Engineer: The target is the bacterial addiction module toxin RelE: MKYKIEITEDVKTDLSWFKAQERKEILTGIKEQLLHEPMKETRNRKKLRDNSVAPWELRLGKYRIFYQVDNDIVTVVVISVGMKKHNILYIRGKEIKI

The starting design is a 90-residue minibinder: NKLQKEIEKAAKKIAKIAKKNKKNPGKYKNIEIKLSKGILVVVILKGQFKQKIKAYRVSKKGKKKIDKSITKAVREARLKAFYGKLYRLQ

In silico complex, binder last:
């Protein structure tokens, strides 16, 4: 079962903080990892406890992609994109605590 | 038609309460929204990010049966109401 993958205006802004090649790598990884079984926990896909960002996390190397899934309409919505530097999550250059 | 407009209105109401509940989980109660043609939309707030949303057709005797098509329409409209404009990657 193939999921529709949508991004928000906020994610477009998040992505603008990355170099063009990094954006390409992130978008490719999102499509490869979230197209099928986005609600299956793996080494890269983790269900998160309550937090200010999102219910799911995709780990692509240093990149972190926060998303939700609506199974009734077979849709993934990407909510935020950031990166870890020295084990600290940054979104748009700001430290975010989950 | 009129039902689609009612669905969009319901979706905006759902998105509004969902945003409030995200900020203060557990403070807000479940809601029901009656639409035309015997349709009842039931929303259960299940934590910070989860909303169970189902649309039912209600018979003359009060028996509820899930309408999957309208359930999907409400959920799609809610995403747009909640997040604003969405862009398809795939």
């Amino acid at each position: 079962m193939k999921y529709k993958i949508e991004i928000t205006e906020d994610v477009k802004t998040d992505l603008s903080w990355f170099k063009a090649q990094e954006r390409k790598e992130i978008l490719t990884g999102i499509k490869e990892q979230l197209l099928h079984e986005p609600m299956k926990e793996t080494r890269n896909r983790k269900k998160l406890r309550d937090n200010s960002v999102a219910p799911w996390e995709l780990r692509l190397g240093k990149y972190r992609i926060f998303y939700q899934v609506d199974n009734d309409i077979v849709t993934v919505v990407v909510i935020s994109v950031g990166m870890k530097k020295h084990n600290i999550l940054y979104i748009r250059g700001k430290e975010i605590k989950i | 038609n009129k039902l689609q407009k009612e669905i969009e209105k319901a979706a905006k109401k759902i998105a509004k309460i969902a945003k409030k509940n995200k900020k203060n989980p557990g403070k807000y109660k479940n809601i029901e929204i009656k639409l035309s043609k015997g349709i009842l939309v039931v929303v259960i707030l299940k934590g910070q990010f989860k909303q169970k949303i189902k649309a039912y057709r209600v018979s003359k005797k009060g028996k509820k049966k899930i309408d999957k098509s309208i359930t999907k329409a409400v959920r799609e409209a809610r995403l747009k109401a909640f997040y604003g404009k969405l862009y398809r990657l795939q």

Where do they meet?

Analyst: The binder's last strand pairs with target Ile5 and Ile7. Its second helix lies across the target's sheet, near Gln68, Val77 and the Asp72–Ile73 loop, while binder Gln48 and Phe49 meet the target's Asp50–Pro55 loop. All structures and binding outcomes here are computational estimates, not measurements.

Engineer: Each round alters the best binder so far, the parent. In the first, Q90T replaces a glutamine resting on target Ile5 and Leu35. Gain, loss or no change?

Analyst: Essentially no predicted change, so the parent stays. Thr90 keeps both contacts and hydrogen-bonds to the Ile5 backbone, while binder Gln48 and Phe49 lose some loop contacts.

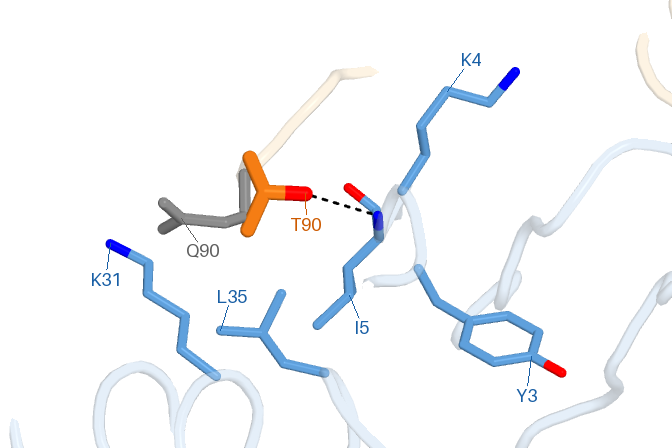
Q90T, with the old side chain gray, the new one orange, and target residues including Ile5 and Leu35 blue. Dashes in these pictures mark polar contacts in a single prediction; only those that persist from model to model count as bonds in the text.

Engineer: Binder Gln48 touches target Asp50 and Asn51, and Phe49 lies along that loop. Binder Tyr83 covers target Thr8, Val77 and Ile79 and hydrogen-bonds to Gln68. Do Q48H, F49H and Y83E compromise recognition?

Analyst: Yes, severely in the prediction, and no reliable pose emerges. Putting a charge against Val77 and Ile79 is plausibly costly, but the three substitutions cannot be separated.

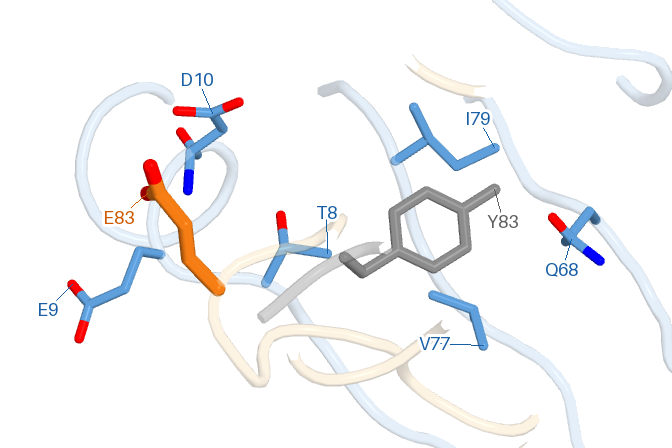
Y83E, laid onto the parent's pose, near target Thr8, Gln68, Val77 and Ile79.

Engineer: Binder Ile53, in strand 3, only grazes target Asp72. Is I53R better, worse or the same?

Analyst: Far worse, as modelled, with no dependable placement on the target. The contacts don't explain it; perhaps the isoleucine supports the binder's own fold.

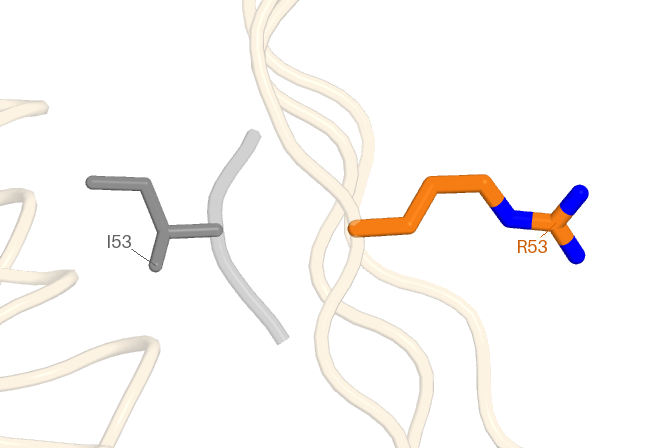
I53R, laid onto the parent's pose, with no target residue close enough to draw.

Engineer: Binder Glu76, in helix 2, forms a salt bridge with target Lys4 and leans on Ile73. Is binding preserved with E76R?

Analyst: Preserved and improved, by prediction, making this the new parent. Arg76 still meets Ile73 but now pairs with target Glu6, while binder Arg88 loses its backbone hydrogen bond and packing there. A positive charge probably suits the neighborhood of Glu6 better than another acid.

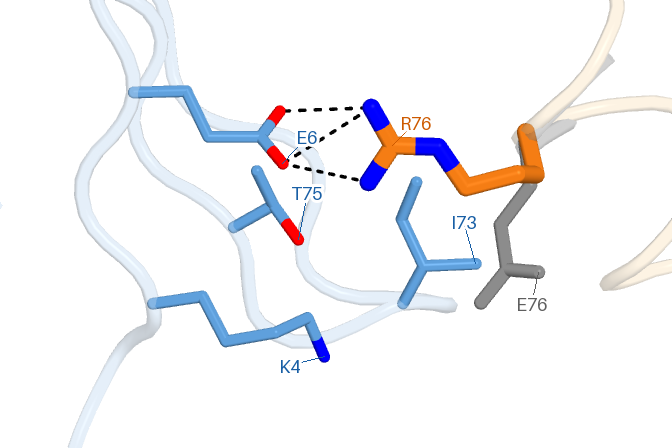
E76R beside target Lys4, Glu6 and Ile73.

Engineer: Binder Lys34, in strand 1, has no lasting target contact. Gain, loss or no change from K34P?

Analyst: No real change is predicted. Pro34 also stays off the interface and is not kept.

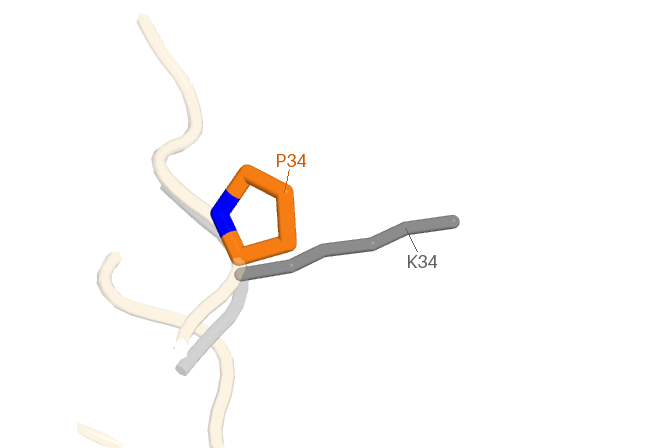
K34P, with no target residue within drawing range.

Engineer: Binder Lys52, in strand 3, also lacks a steady partner. Does K52S compromise recognition?

Analyst: Yes, predicted recognition suffers, though Ser52 makes no steady contact either. Binder Arg76 sits near the like charge of target Lys4, but that also happens with K34P, so the contacts leave this loss unexplained.

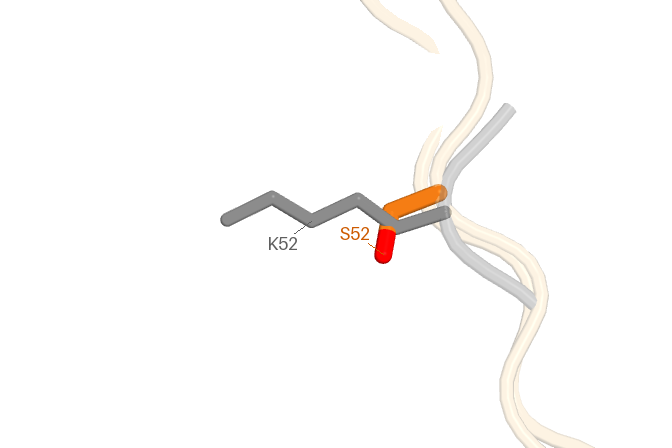
K52S, with no target residue near enough to show.

Engineer: Next come K54R, L79E and L89I. Lys54 has no stable contact, Leu79 rests on target Ile73 and Val77, and Leu89 on target Ile5, Ile7 and Leu27. Better, worse or the same?

Analyst: Computed binding is far worse. Glu79 gives up the hydrophobic packing and brings negative charge near target Glu6. Ile89 keeps its backbone pairing but trades target Leu27 for Lys31, and Arg54 stays unengaged. Glu79 is the likeliest cause, though it isn't isolated.

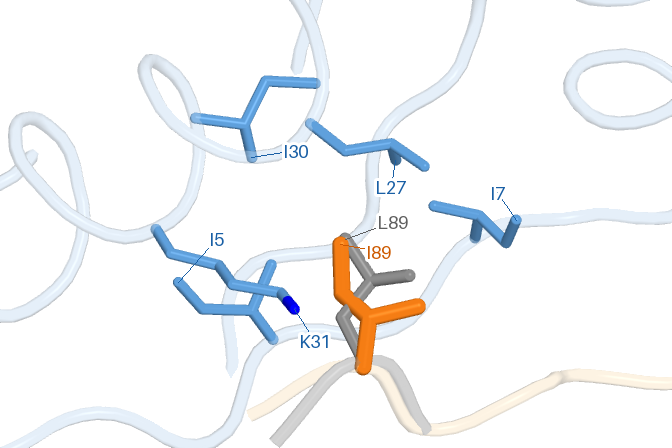
L89I among target Ile5, Ile7, Leu27 and Lys31.

Engineer: Binder Tyr87 pairs with the backbone of target Ile7, hydrogen-bonds to Glu9 and lies against Glu9 and Lys12. Is binding preserved with Y87R?

Analyst: No, it is expected to fall sharply, and no trustworthy pose results. Repulsion from target Lys12 is one possible reason.

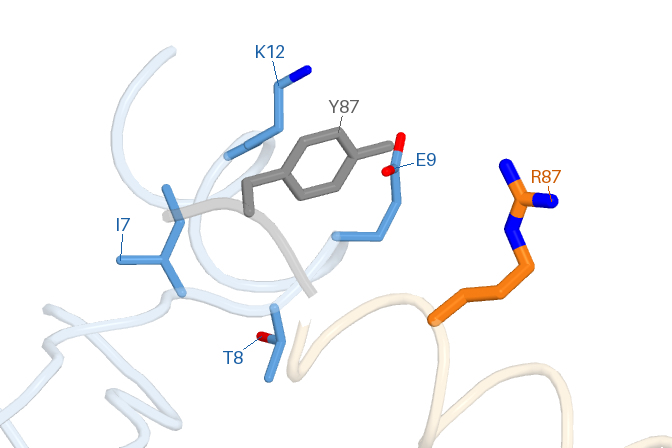
Y87R, laid onto the parent's pose, near target Ile7, Glu9 and Lys12.

Engineer: Binder Arg75 forms salt bridges with target Asp70 and Asp72, while binder Lys50 and Ala73 have no regular partners. Gain, loss or no change from K50P, A73Q and R75S?

Analyst: A predicted gain, and all three carry forward. Ser75 only brushes the target, and Pro50 and Gln73 make no steady contact. Binder Lys22 now meets target Ser52, and binder Pro25 meets target Asp50 and Asn51, where binder Gln48 and Phe49 lose contacts. The binder may sit better against that loop, but no single substitution can take the credit.

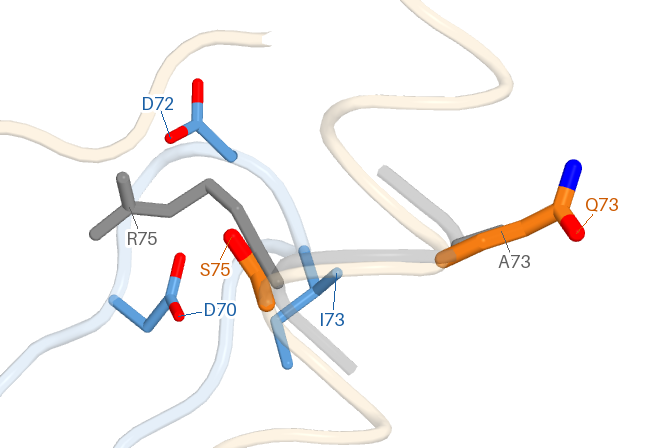
R75S and A73Q near target Asp70, Asp72 and Ile73.

Engineer: Binder Lys22 touches target Ser52, binder Ser75 skims the target's Asp72 loop, and binder Arg76 pairs with target Glu6. Do K22L, S75Y and R76S compromise recognition?

Analyst: Yes, modelled recognition drops greatly. Tyr75 covers target Asp70, Asp72 and Ile73, but Ser76 loses the salt bridge, which passes to binder Arg88. Leu22 hardly reaches target Ser52, and binder Pro25 and Lys46 lose packing on that loop. Either the missing charge at 76 or the altered loop contacts could be responsible.

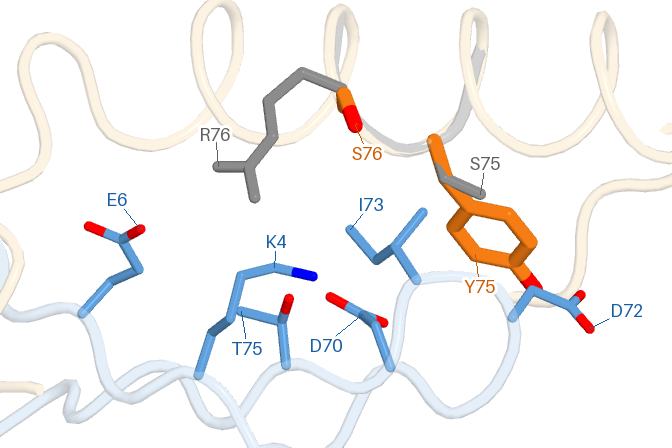
S75Y and R76S near target Glu6, Asp70, Asp72 and Ile73.

Engineer: Binder Asn1 and Lys9 are off the interface, and Arg78 just reaches target Gln68. With N1S, K9A and R78H, is binding better, worse or the same?

Analyst: About the same, by prediction. None of the new residues holds a contact, although binder Ser75 gains a hydrogen bond to target Asp70. The parent stays.

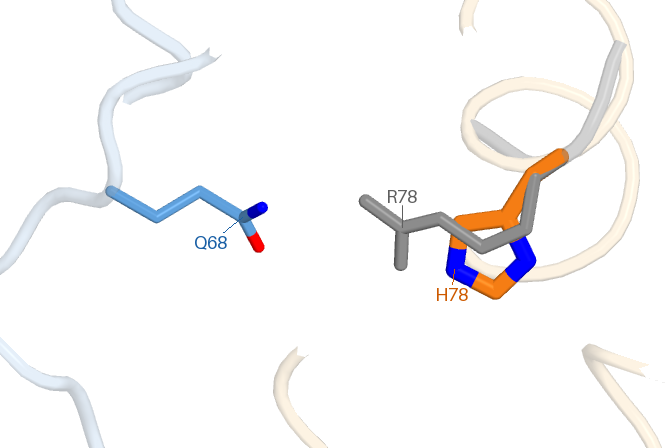
R78H near target Gln68.

Engineer: Y87Q replaces the tyrosine lying against target Glu9 and Lys12. Is binding preserved?

Analyst: Yes, essentially preserved in the model, though the substitution isn't kept. Gln87 retains the backbone pairing with target Ile7 and hydrogen-bonds to Lys12 instead of Glu9. The ring seems dispensable, which points to arginine's charge as the earlier problem.

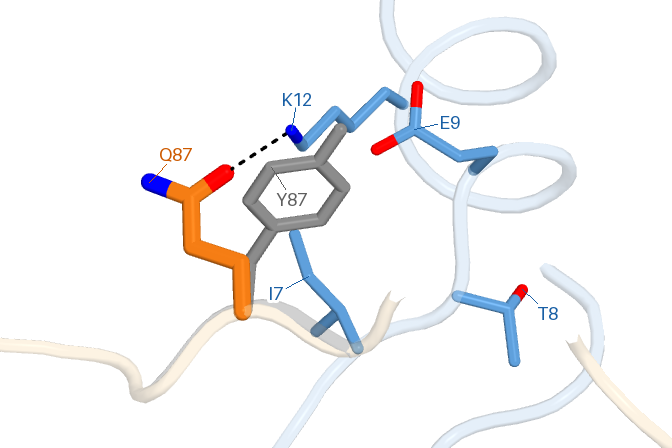
Y87Q beside target Ile7, Glu9 and Lys12.

Engineer: Binder Pro25 rests on target Asp50 and Asn51, Arg78 grazes target Gln68, and Leu79 meets target Val77. Gain, loss or no change from P25Q, R78K and L79M?

Analyst: No appreciable computed change. Gln25 hydrogen-bonds to the backbone of target Asn51, Lys78 is unengaged, and Met79 spreads over target Gln68, Asp70 and Val77. Methionine probably fills leucine's hydrophobic role, but the parent stands.

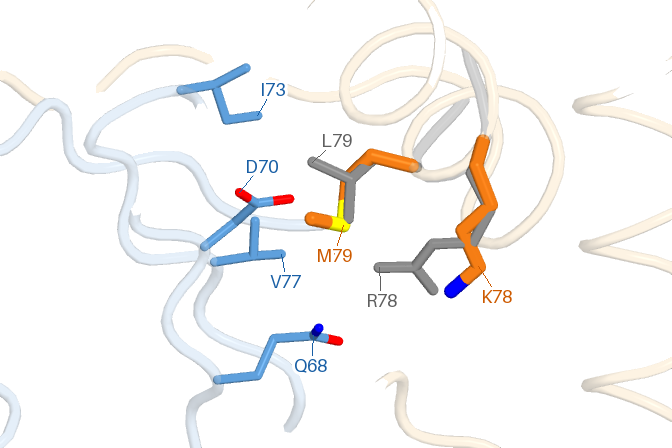
L79M and R78K near target Gln68, Asp70 and Val77.

Engineer: P25V, Y87F and L89P alter that same proline, the tyrosine bonded to target Glu9, and the leucine paired with target Ile5. Do they compromise recognition?

Analyst: No, predicted recognition is about level, and the parent remains. Val25 covers target Asp50 to Ser52, and Phe87 keeps its backbone pairing without the Glu9 hydrogen bond. Pro89, lacking an amide hydrogen, loses its pairing and touches only Ile5. New hydrogen bonds from binder Arg88 and Gln90, to target Ile5 and Lys31 respectively, may compensate.

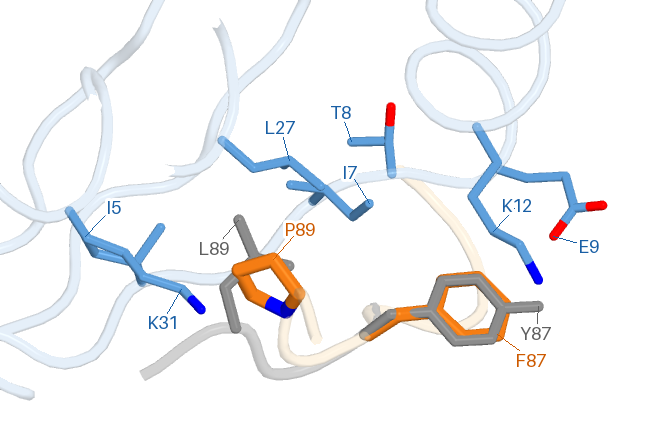
Y87F and L89P alongside target Ile5, Ile7, Glu9 and Lys12.

Engineer: Binder Ser75 lightly brushes target Asp70, Asp72 and Ile73. Is S75L better, worse or the same?

Analyst: Much the same in the prediction, so it isn't adopted. Leu75 settles against Asp72 and Ile73, but extra packing on this partly acidic patch apparently adds little.

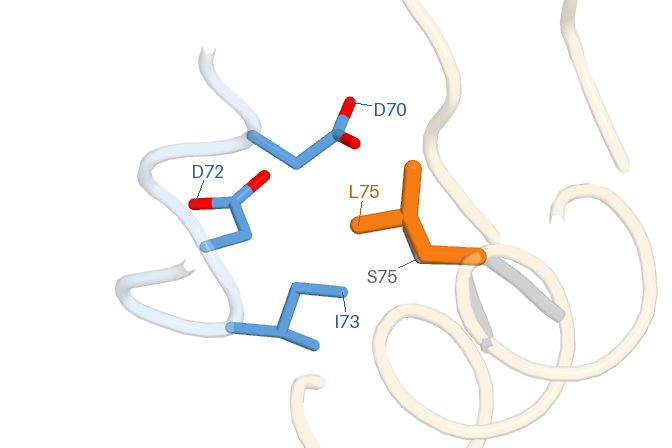
S75L beside target Asp70, Asp72 and Ile73.

Engineer: Binder Lys85, in a loop, has only glancing contact with target Ile7, Thr8 and Glu9. Is binding preserved with K85Q?

Analyst: Yes, predicted binding holds, with no change of parent. Gln85 is equally peripheral, suggesting that this charge contributes little.

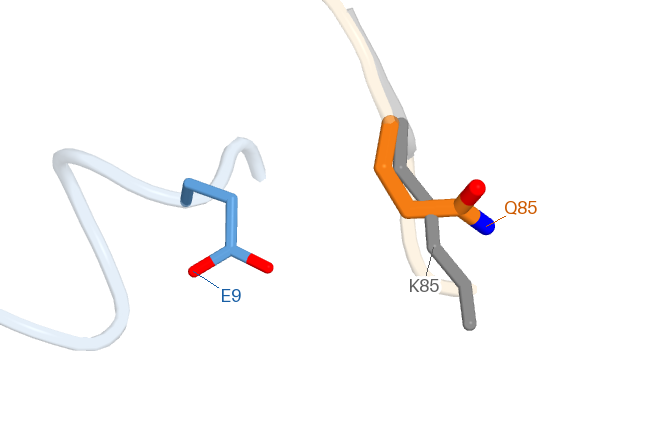
K85Q near target Glu9.

Engineer: Binder Ser75 and Arg78 scarcely meet the target, while Arg76 pairs with target Glu6. Gain, loss or no change from S75K, R76K and R78F?

Analyst: No clear change is computed, so none is kept. Lys75 forms salt bridges with target Asp70 and Asp72, Lys76 rests on target Ile73 without the Glu6 bridge, and Phe78 has no steady partner. The new bridges may offset the lost one, or positive charge at 76 may be enough.

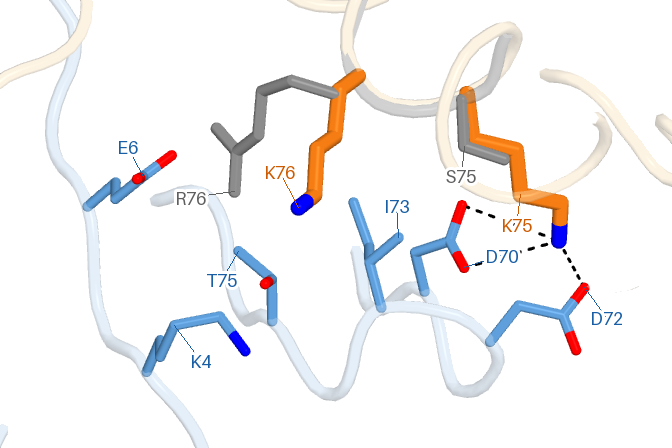
S75K and R76K near target Glu6, Asp70, Asp72 and Ile73.

Engineer: Binder Lys72 leans on target Ile73, Arg76 bridges to target Glu6, and Leu86 touches target Glu6 and Thr8. Do K72L, R76E and L86F compromise recognition?

Analyst: Yes, the predicted loss is large. Leu72 adds contact with target Asp72 and Phe86 with target Val77, but Glu76 loses the bridge and binder Lys22 leaves target Ser52. The charge reversal is the natural suspect, since it undoes E76R, though the others may contribute.

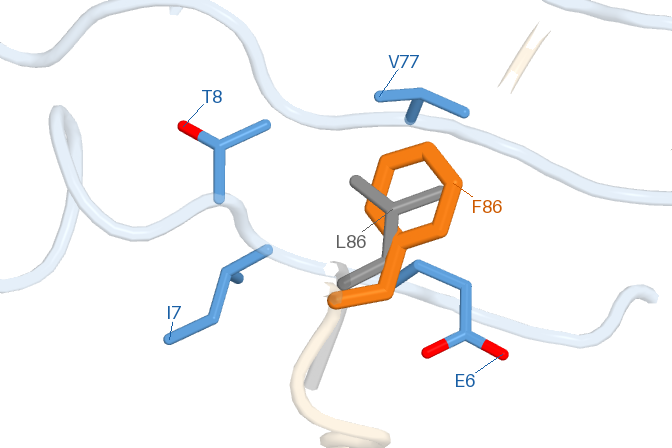
L86F among target Glu6, Thr8 and Val77.

Engineer: Which design comes out best overall?

Analyst: The one carrying K50P, A73Q, R75S and E76R, predicted to bind far better than the start, with a confidently modelled interface: NKLQKEIEKAAKKIAKIAKKNKKNPGKYKNIEIKLSKGILVVVILKGQFPQKIKAYRVSKKGKKKIDKSITKQVSRARLKAFYGKLYRLQ

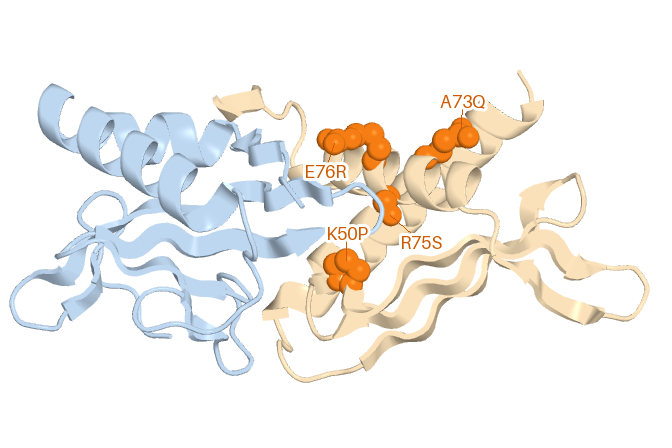
The final complex, with the target pale blue, the binder pale orange, and side chains that differ from the start as orange spheres.

Engineer: What does this target want from a binder?

Analyst: The predictions favor a binder strand, residues 87 to 90, paired with the backbone of target Ile5 and Ile7. Position 87 accepts neutral tyrosine, glutamine or, in combination, phenylalanine, while 89 supplies nonpolar packing. On binder helix 2, they favor positive charge at 76 near target Glu6, the only gain traced to a single substitution. Leucine or methionine at 79 and tyrosine at 83 cover the patch around target Val77, although those positions change only in combinations. Binder Lys22, Pro25, Lys46, Gln48 and Phe49 hold the target's Asp50–Pro55 loop. Binder positions 75, 78 and 85 appear permissive.

The predictions disfavor arginine at binder 53 or 87, serine at 52, and combinations that put an acid at 79 or 83 or remove the positive charge at 76. Added contacts alone often leave predicted binding unchanged, while residues with little or no target contact can still matter.